Q: The target is an MmcQ/YjbR family DNA-binding protein from Alphaproteobacteria, or possibly one domain of it: MSDVNSIFERLKLLAVQAGLPEVEQSTHYGTPALKVGGKAFVSVKNDETIVLAVPIDEKERLIEMAPDIYFQTDHYRGWPSLPVRIDEISDDELKMRLVAAWRFRAPKKLAATYQG

The starting design is a 72-residue minibinder: DDDDDEELERLYDLGEEYAHRYDRAEEELKELRANGGPSSTIREIRRALRSYKRMIRIIRRLVREVQRRKRR

Folding the sequences together gives this model.
């Protein structure tokens, strides 16, 4: 079982490995979060779950394709925020999701500089 | 267009804000109930959850209104 601290360390490591520029370590409503341009692209909800920034149409597709990894509760419906079961997602897939989330939140000029 | 897209972005940010507030309050409630926390604090958190849920509902309606405008 992962704890919140070890989950956040995993997210930070993967963001570094992906070469994501301008990542800020912060909090998002009291949870550890990574931000770009002042906007959270991922946060650690608890010791089982992170919340990623994902466009709504892609979120619904991910839940449909991999419900053992991606899910949502009622209060997330209609928002571009996606709960993820952290123990079910591989590092390779999580890294891809972190890059996509960063692109989604990053200022356009910054996103244009990233070749990842 | 750009104006509708900016309004949707603001509404999505606000909806996400209340969703995260709901999550935090829900986690706090679980901890208090597991540890036998004060009844008055539990009632306060339940009131906050209802308020956040109400705000989320309102913002959903506003998003749908903007989306209908874009489709005309």

How does it sit?

A: Its first helix runs past the target's Tyr29, Lys45, His75, Tyr76 and Pro80, with acidic side chains meeting target Lys39, Lys45 and Arg105. Its second helix leans on target Trp79. All structures and outcomes here are computed, so they are plausible but untested by experiment.

Q: The first step is p.Tyr12Leu + p.Glu16Ser. Binder Tyr12 rests against the target's Ile56 and Trp79, while binder Glu16 touches target Pro80, hydrogen-bonds to Ser81 and pairs with Arg105. What happens?

A: The pair is predicted to be beneficial and becomes the current lead. Leu12 keeps both contacts and adds target Pro80, and Ser16 retains the Ser81 bond. Binder Asp13 now pairs with target Lys39 and Arg105, and binder Arg24 reaches the target's Tyr29 backbone. Smaller side chains may let the helix settle better.

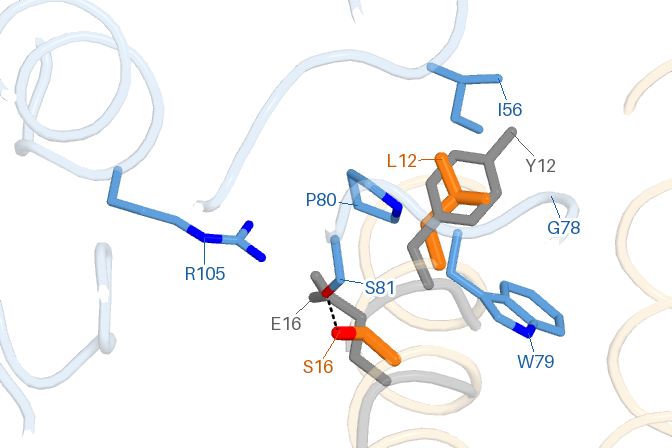
The swaps p.Tyr12Leu + p.Glu16Ser near target Trp79, Pro80 and Ser81, with old side chains gray, new ones orange and target residues blue. These views use one predicted model apiece and draw its polar contacts as dashes; the text goes by what most predictions agree on, which may be fewer bonds.

Q: What about p.Ile56Met + p.Arg60Ile? Both binder residues lie against target Trp79, and Arg60 also hydrogen-bonds to the target's Arg77 backbone.

A: This is a much poorer predicted binder. Both replacements still touch Trp79, adding target His75 and Gly78 respectively. But isoleucine's side chain cannot donate a hydrogen bond, and losing that backbone link probably contributes.

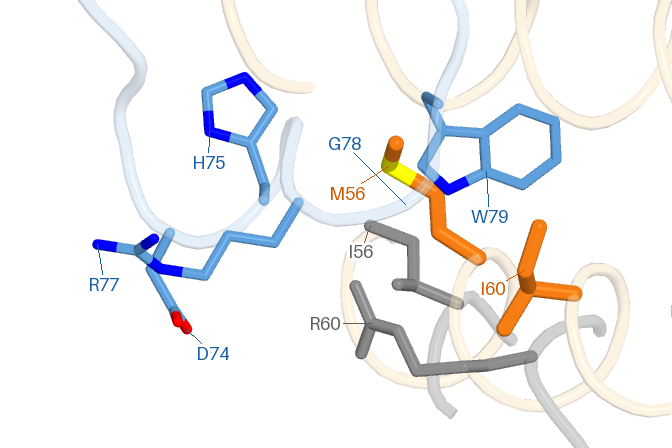
The swaps p.Ile56Met + p.Arg60Ile beside target His75, Arg77 and Trp79.

Q: And p.Arg60His + p.Val63Tyr? Binder Arg60 holds that same backbone, and Val63 only grazes target Trp79.

A: They are predicted to destabilize the complex greatly, leaving no reliable placement for the binder. Histidine may be too short to replace arginine, or tyrosine too bulky.

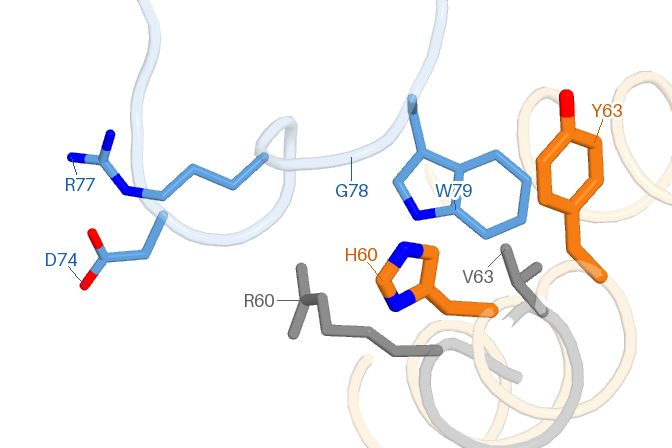
The swaps p.Arg60His + p.Val63Tyr near target Arg77 and Trp79.

Q: Next is p.Glu9Phe + p.Asp23Glu + p.Ile59Val. Binder Glu9 pairs with target Lys39, and Ile59 touches target Trp79. Binder Asp23 pairs with target Lys45 and hydrogen-bonds to His75 and Tyr76.

A: The combination is computed to be strongly unfavorable. Phe9 makes only glancing contact, and both it and binder Asp13 lack a salt bridge to Lys39. Glu23 keeps Lys45 but trades its Tyr76 bond for target Thr73, while Val59 still meets Trp79. Lost charge pairing is one plausible cause.

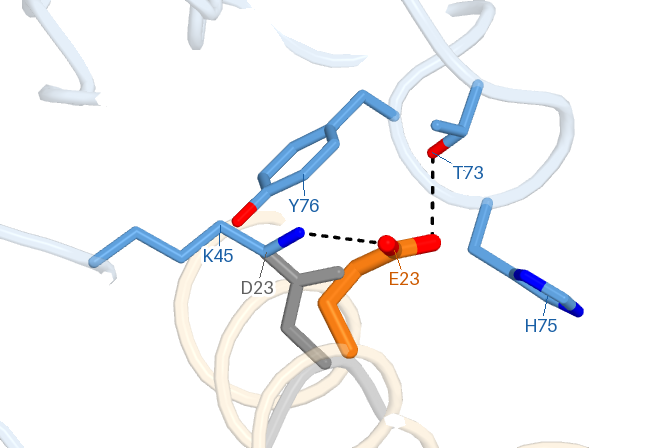
The swap p.Asp23Glu among target Lys45, Thr73, His75 and Tyr76.

Q: How does p.Leu12Tyr + p.Ile56Val fare? Binder Leu12 contacts the target's Ile56, Trp79 and Pro80, and the binder's own Ile56 contacts Trp79.

A: It is predicted to weaken binding sharply. Both positions keep their partners, though binder Arg24 loses its bond to target Tyr29. The contacts offer little explanation for so large a drop.

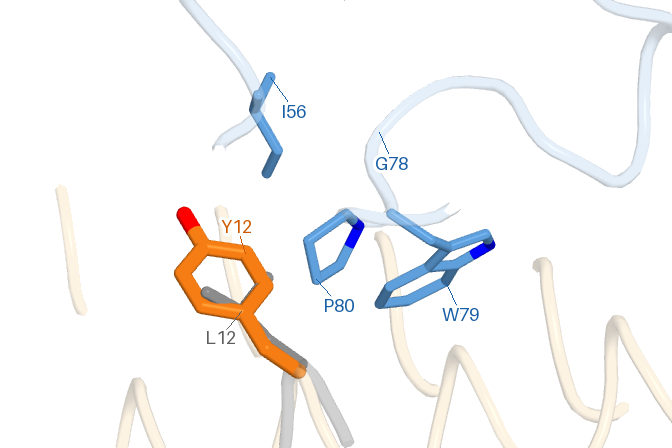
The swap p.Leu12Tyr against target Ile56, Trp79 and Pro80.

Q: Then comes p.Asp23Phe + p.Arg60Trp, replacing the binder's polar links to target Lys45, His75 and Tyr76, and to the Arg77 backbone.

A: That is predicted to be highly deleterious, and the binding arrangement becomes uncertain. These large rings presumably cannot stand in for charged, hydrogen-bonding side chains.

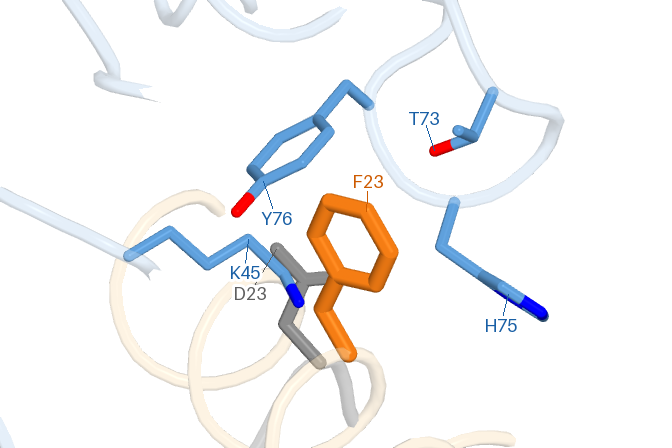
The swap p.Asp23Phe near target Lys45, His75 and Tyr76.

Q: What of p.Ala19Ile + p.Glu26Arg? Binder Ala19 nestles against target His75 and Tyr76, and Glu26 skims His75.

A: The variant is a far poorer predicted binder, with no dependable docked position. Isoleucine may crowd a space suited to alanine, and arginine brings positive charge toward the region of target Lys45.

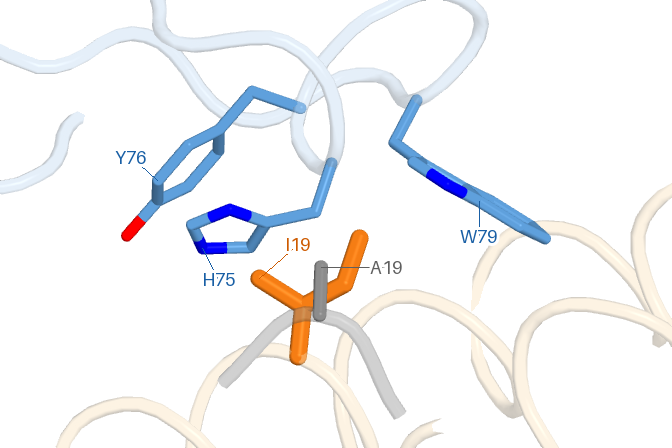
The swap p.Ala19Ile beside target His75 and Tyr76.

Q: And p.Arg24Trp + p.Arg60Tyr? These binder arginines bond to the target backbone at Tyr29 and Arg77, and touch Tyr29 and Trp79 respectively.

A: The swaps are computed to be very unfavorable, and no trustworthy complex emerges. Rigid rings may fit badly where flexible chains lay, though their separate effects are unknown.

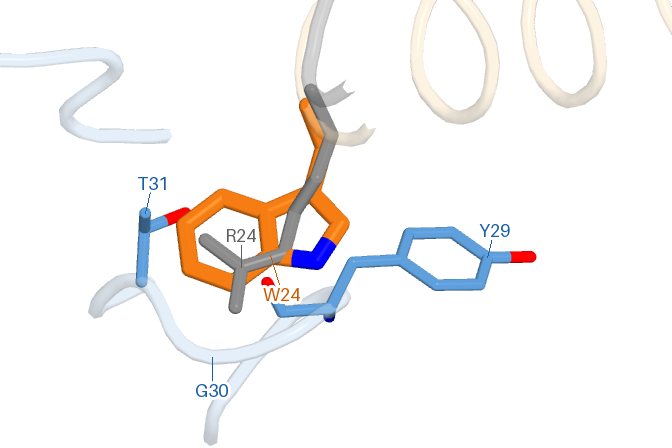
The swap p.Arg24Trp by target Tyr29, Gly30 and Thr31.

Q: Consider p.Asp23Trp + p.Ile56Arg + p.Arg60Asp. Binder Asp23 pairs with target Lys45, while binder Ile56 and Arg60 lie on target Trp79.

A: They are predicted to destabilize the complex severely, and the binder's position is unresolved. Removing a salt bridge, charging a hydrophobic contact and reversing the charge at 60 could each contribute.

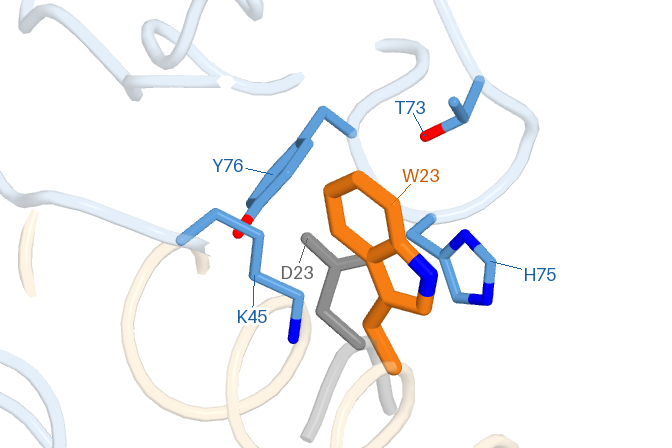
The swap p.Asp23Trp near target Lys45, His75 and Tyr76.

Q: What does p.Leu12Ala + p.Tyr22His do? Binder Leu12 touches target Ile56, Trp79 and Pro80, and Tyr22 rests on target His75.

A: It is predicted to weaken binding. His22 keeps its partner, but Ala12 reaches only Pro80, and the binder's links from Asp13 to target Lys39 and from Arg24 to target Tyr29 disappear. Alanine seems too small to cover this hydrophobic patch.

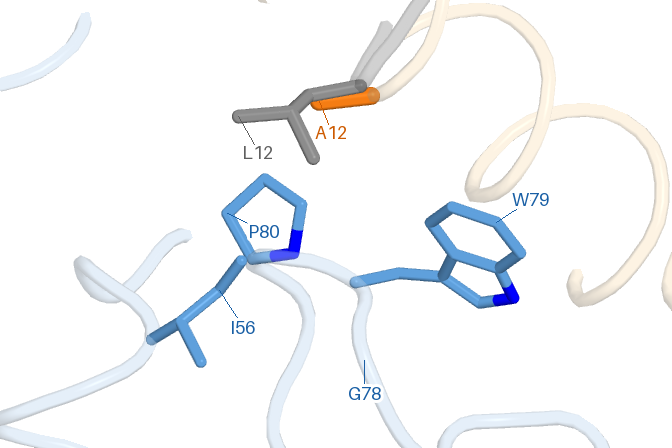
The swap p.Leu12Ala facing target Ile56, Trp79 and Pro80.

Q: Now p.Glu17Asp + p.His20Tyr. Binder Glu17 touches and hydrogen-bonds to target Tyr29, and His20 lies against target His28.

A: This is a better predicted binder and becomes the current lead. Asp17 stays against Tyr29 without the bond. Tyr20 spreads across the target's His28, Tyr29, Ser43 and Val51 and hydrogen-bonds to Thr31. Its longer, hydroxyl-tipped ring probably fills this partly polar surface better.

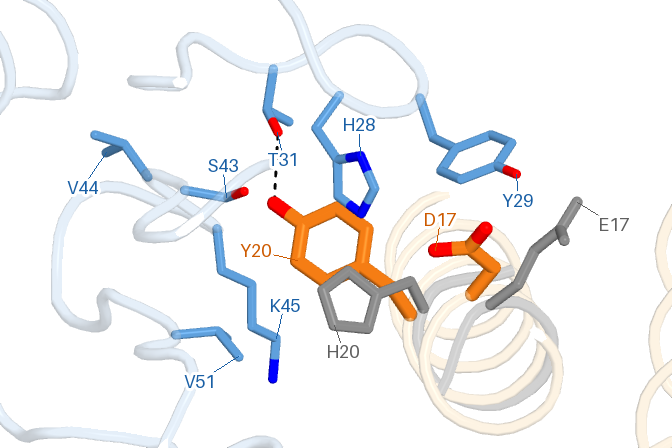
The swaps p.Glu17Asp + p.His20Tyr among target His28, Tyr29, Thr31, Ser43 and Val51.

Q: What about p.Glu9Asp + p.Tyr20Val + p.Arg24Ile? Binder Glu9 pairs with target Lys39, Tyr20 covers the surface just described, and Arg24 touches target Thr31.

A: The set is predicted to be deleterious. Asp9 has no lasting partner, Val20 only brushes target Val51 and Tyr76, and Ile24 scarcely meets target Tyr29 and Thr31. All are shorter and appear to lack the reach.

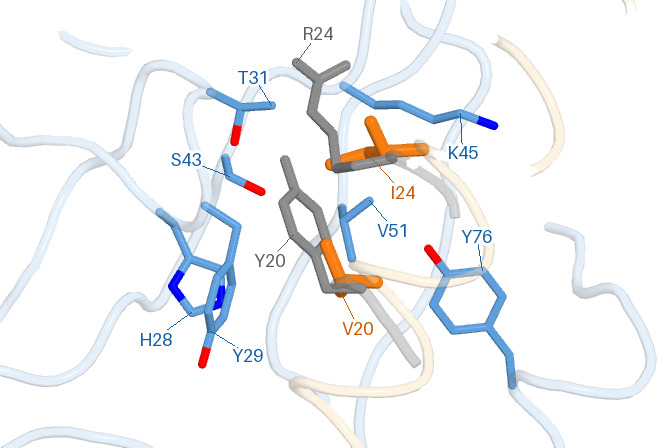
The swaps p.Tyr20Val + p.Arg24Ile near target Tyr29, Thr31, Val51 and Tyr76.

Q: And p.Glu27Asp alone? Binder Glu27 touches target Lys45 and hydrogen-bonds to Asn46.

A: It is predicted to stabilize the complex and is carried into the current lead. Asp27 keeps the Asn46 bond and forms a salt bridge with Lys45, so the shorter chain apparently positions its charge better.

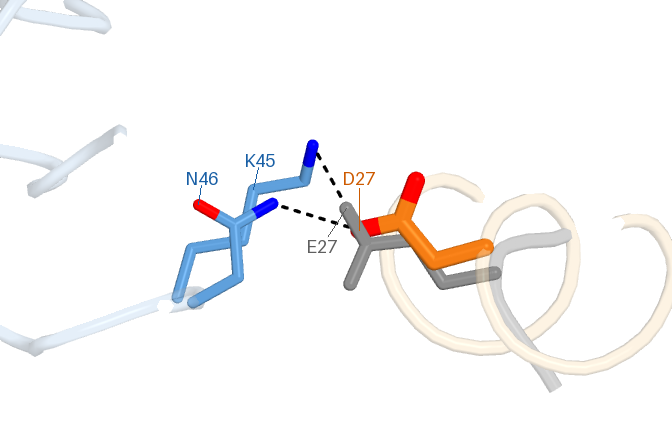
The swap p.Glu27Asp beside target Lys45 and Asn46.

Q: Next is p.Asp27Ser + p.Ile56Val + p.Ile59Val. Binder Asp27 engages target Lys45 and Asn46, and both binder isoleucines touch target Trp79.

A: These are computed to be unfavorable. Ser27 offers Lys45 only an uncharged hydrogen bond and loses Asn46. The valines still reach Trp79, but may cover it less fully.

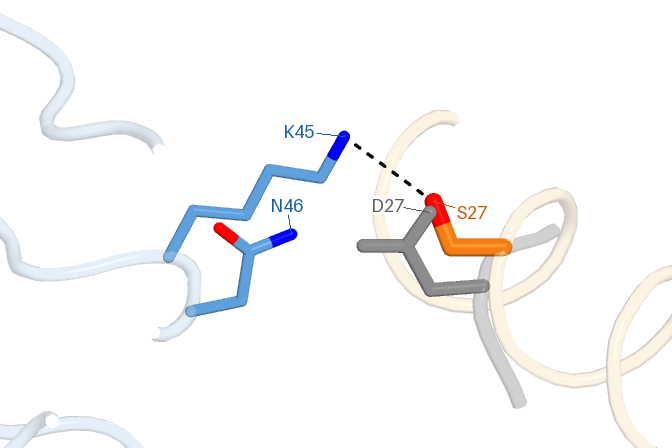
The swap p.Asp27Ser by target Lys45 and Asn46.

Q: How about p.Arg24Leu + p.Lys53Asp + p.Gln67Arg? Binder Arg24 touches target Thr31, while Lys53 and Gln67 have no consistent partner.

A: Together they are predicted to strengthen binding, and they join the current lead. Leu24 lies against target Thr31 and Lys45, Asp53 hydrogen-bonds to target His75, and Arg67 grazes target Ile56. Binder Tyr20 gains a bond to target Ser43, though binder Ala19 and Asp23 slip off His75. Less positive charge near Lys45 may help, but no swap is isolated.

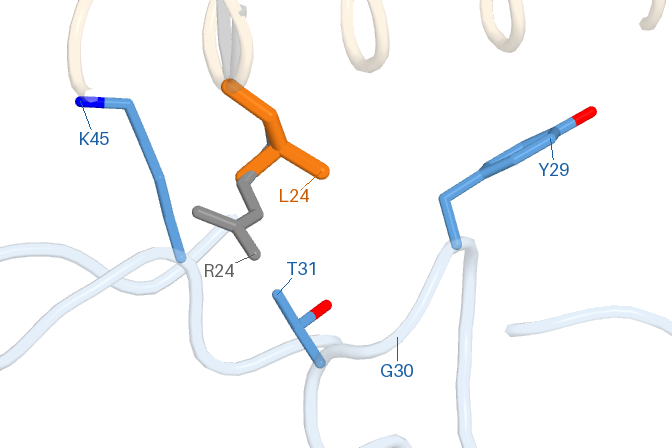
The swap p.Arg24Leu near target Tyr29, Thr31 and Lys45.

Q: And p.Leu12Val + p.Gly15Tyr? Binder Leu12 rests on target Trp79 and Pro80, and Gly15 just skims Trp79.

A: The pair is predicted to be strongly deleterious, with no convincing bound arrangement. Tyrosine may not fit where glycine sits close to the target, and valine has less reach than leucine.

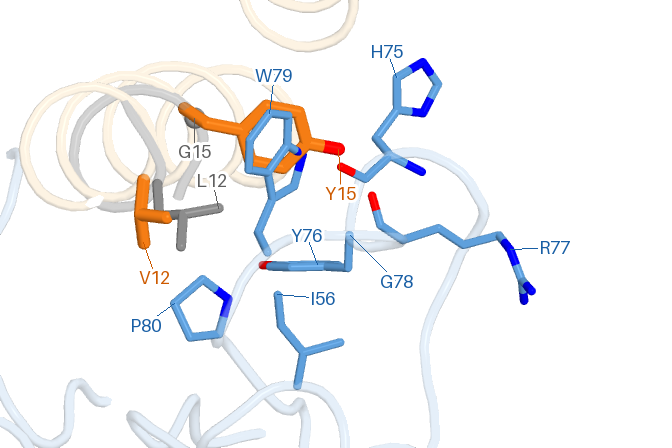
The swaps p.Leu12Val + p.Gly15Tyr, laid onto the earlier design's pose, near target Tyr76, Trp79 and Pro80.

Q: Which design is best overall?

A: It carries p.Tyr12Leu + p.Glu16Ser + p.Glu17Asp + p.His20Tyr + p.Arg24Leu + p.Glu27Asp + p.Lys53Asp + p.Gln67Arg. It is a far better predicted binder than the start, with a confidently modelled interface.

Its sequence is: DDDDDEELERLLDLGSDYAYRYDLAEDELKELRANGGPSSTIREIRRALRSYDRMIRIIRRLVREVRRRKRR

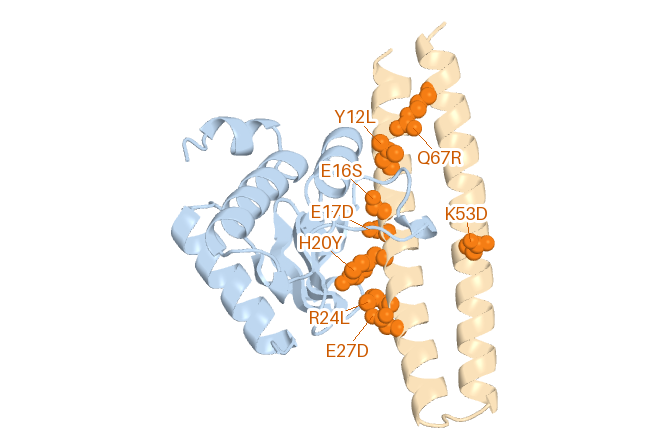
The whole final complex, with the target pale blue, the binder pale orange and side chains that differ from the start as orange spheres.

Q: So what does this target want from a binder?

A: The predictions favor acids facing its basic residues: binder Glu9 and Asp13 at target Lys39 and Arg105, and binder Asp23 and Asp27 at target Lys45. They favor binder Tyr20 across the target's strands, bonding to Thr31 and Ser43, with Leu24 alongside. Binder Ser16, Asp17 and Asp53 supply hydrogen bonds to target Ser81, Tyr29 and His75.

Around target Trp79, they favor medium-sized hydrophobic side chains, binder Leu12, Ile56 and Ile59, plus Arg60 to bond with the nearby target backbone. Every variant replacing Arg60 fares far worse, though always with other swaps present.

The predictions argue against bulk at binder positions 15 and 19, aromatic rings at 23 and 60, and smaller side chains at 9, 12, 20, 56 and 59. Only Asp27 is supported by a lone swap, so the other preferences are inferred from combinations and contacts.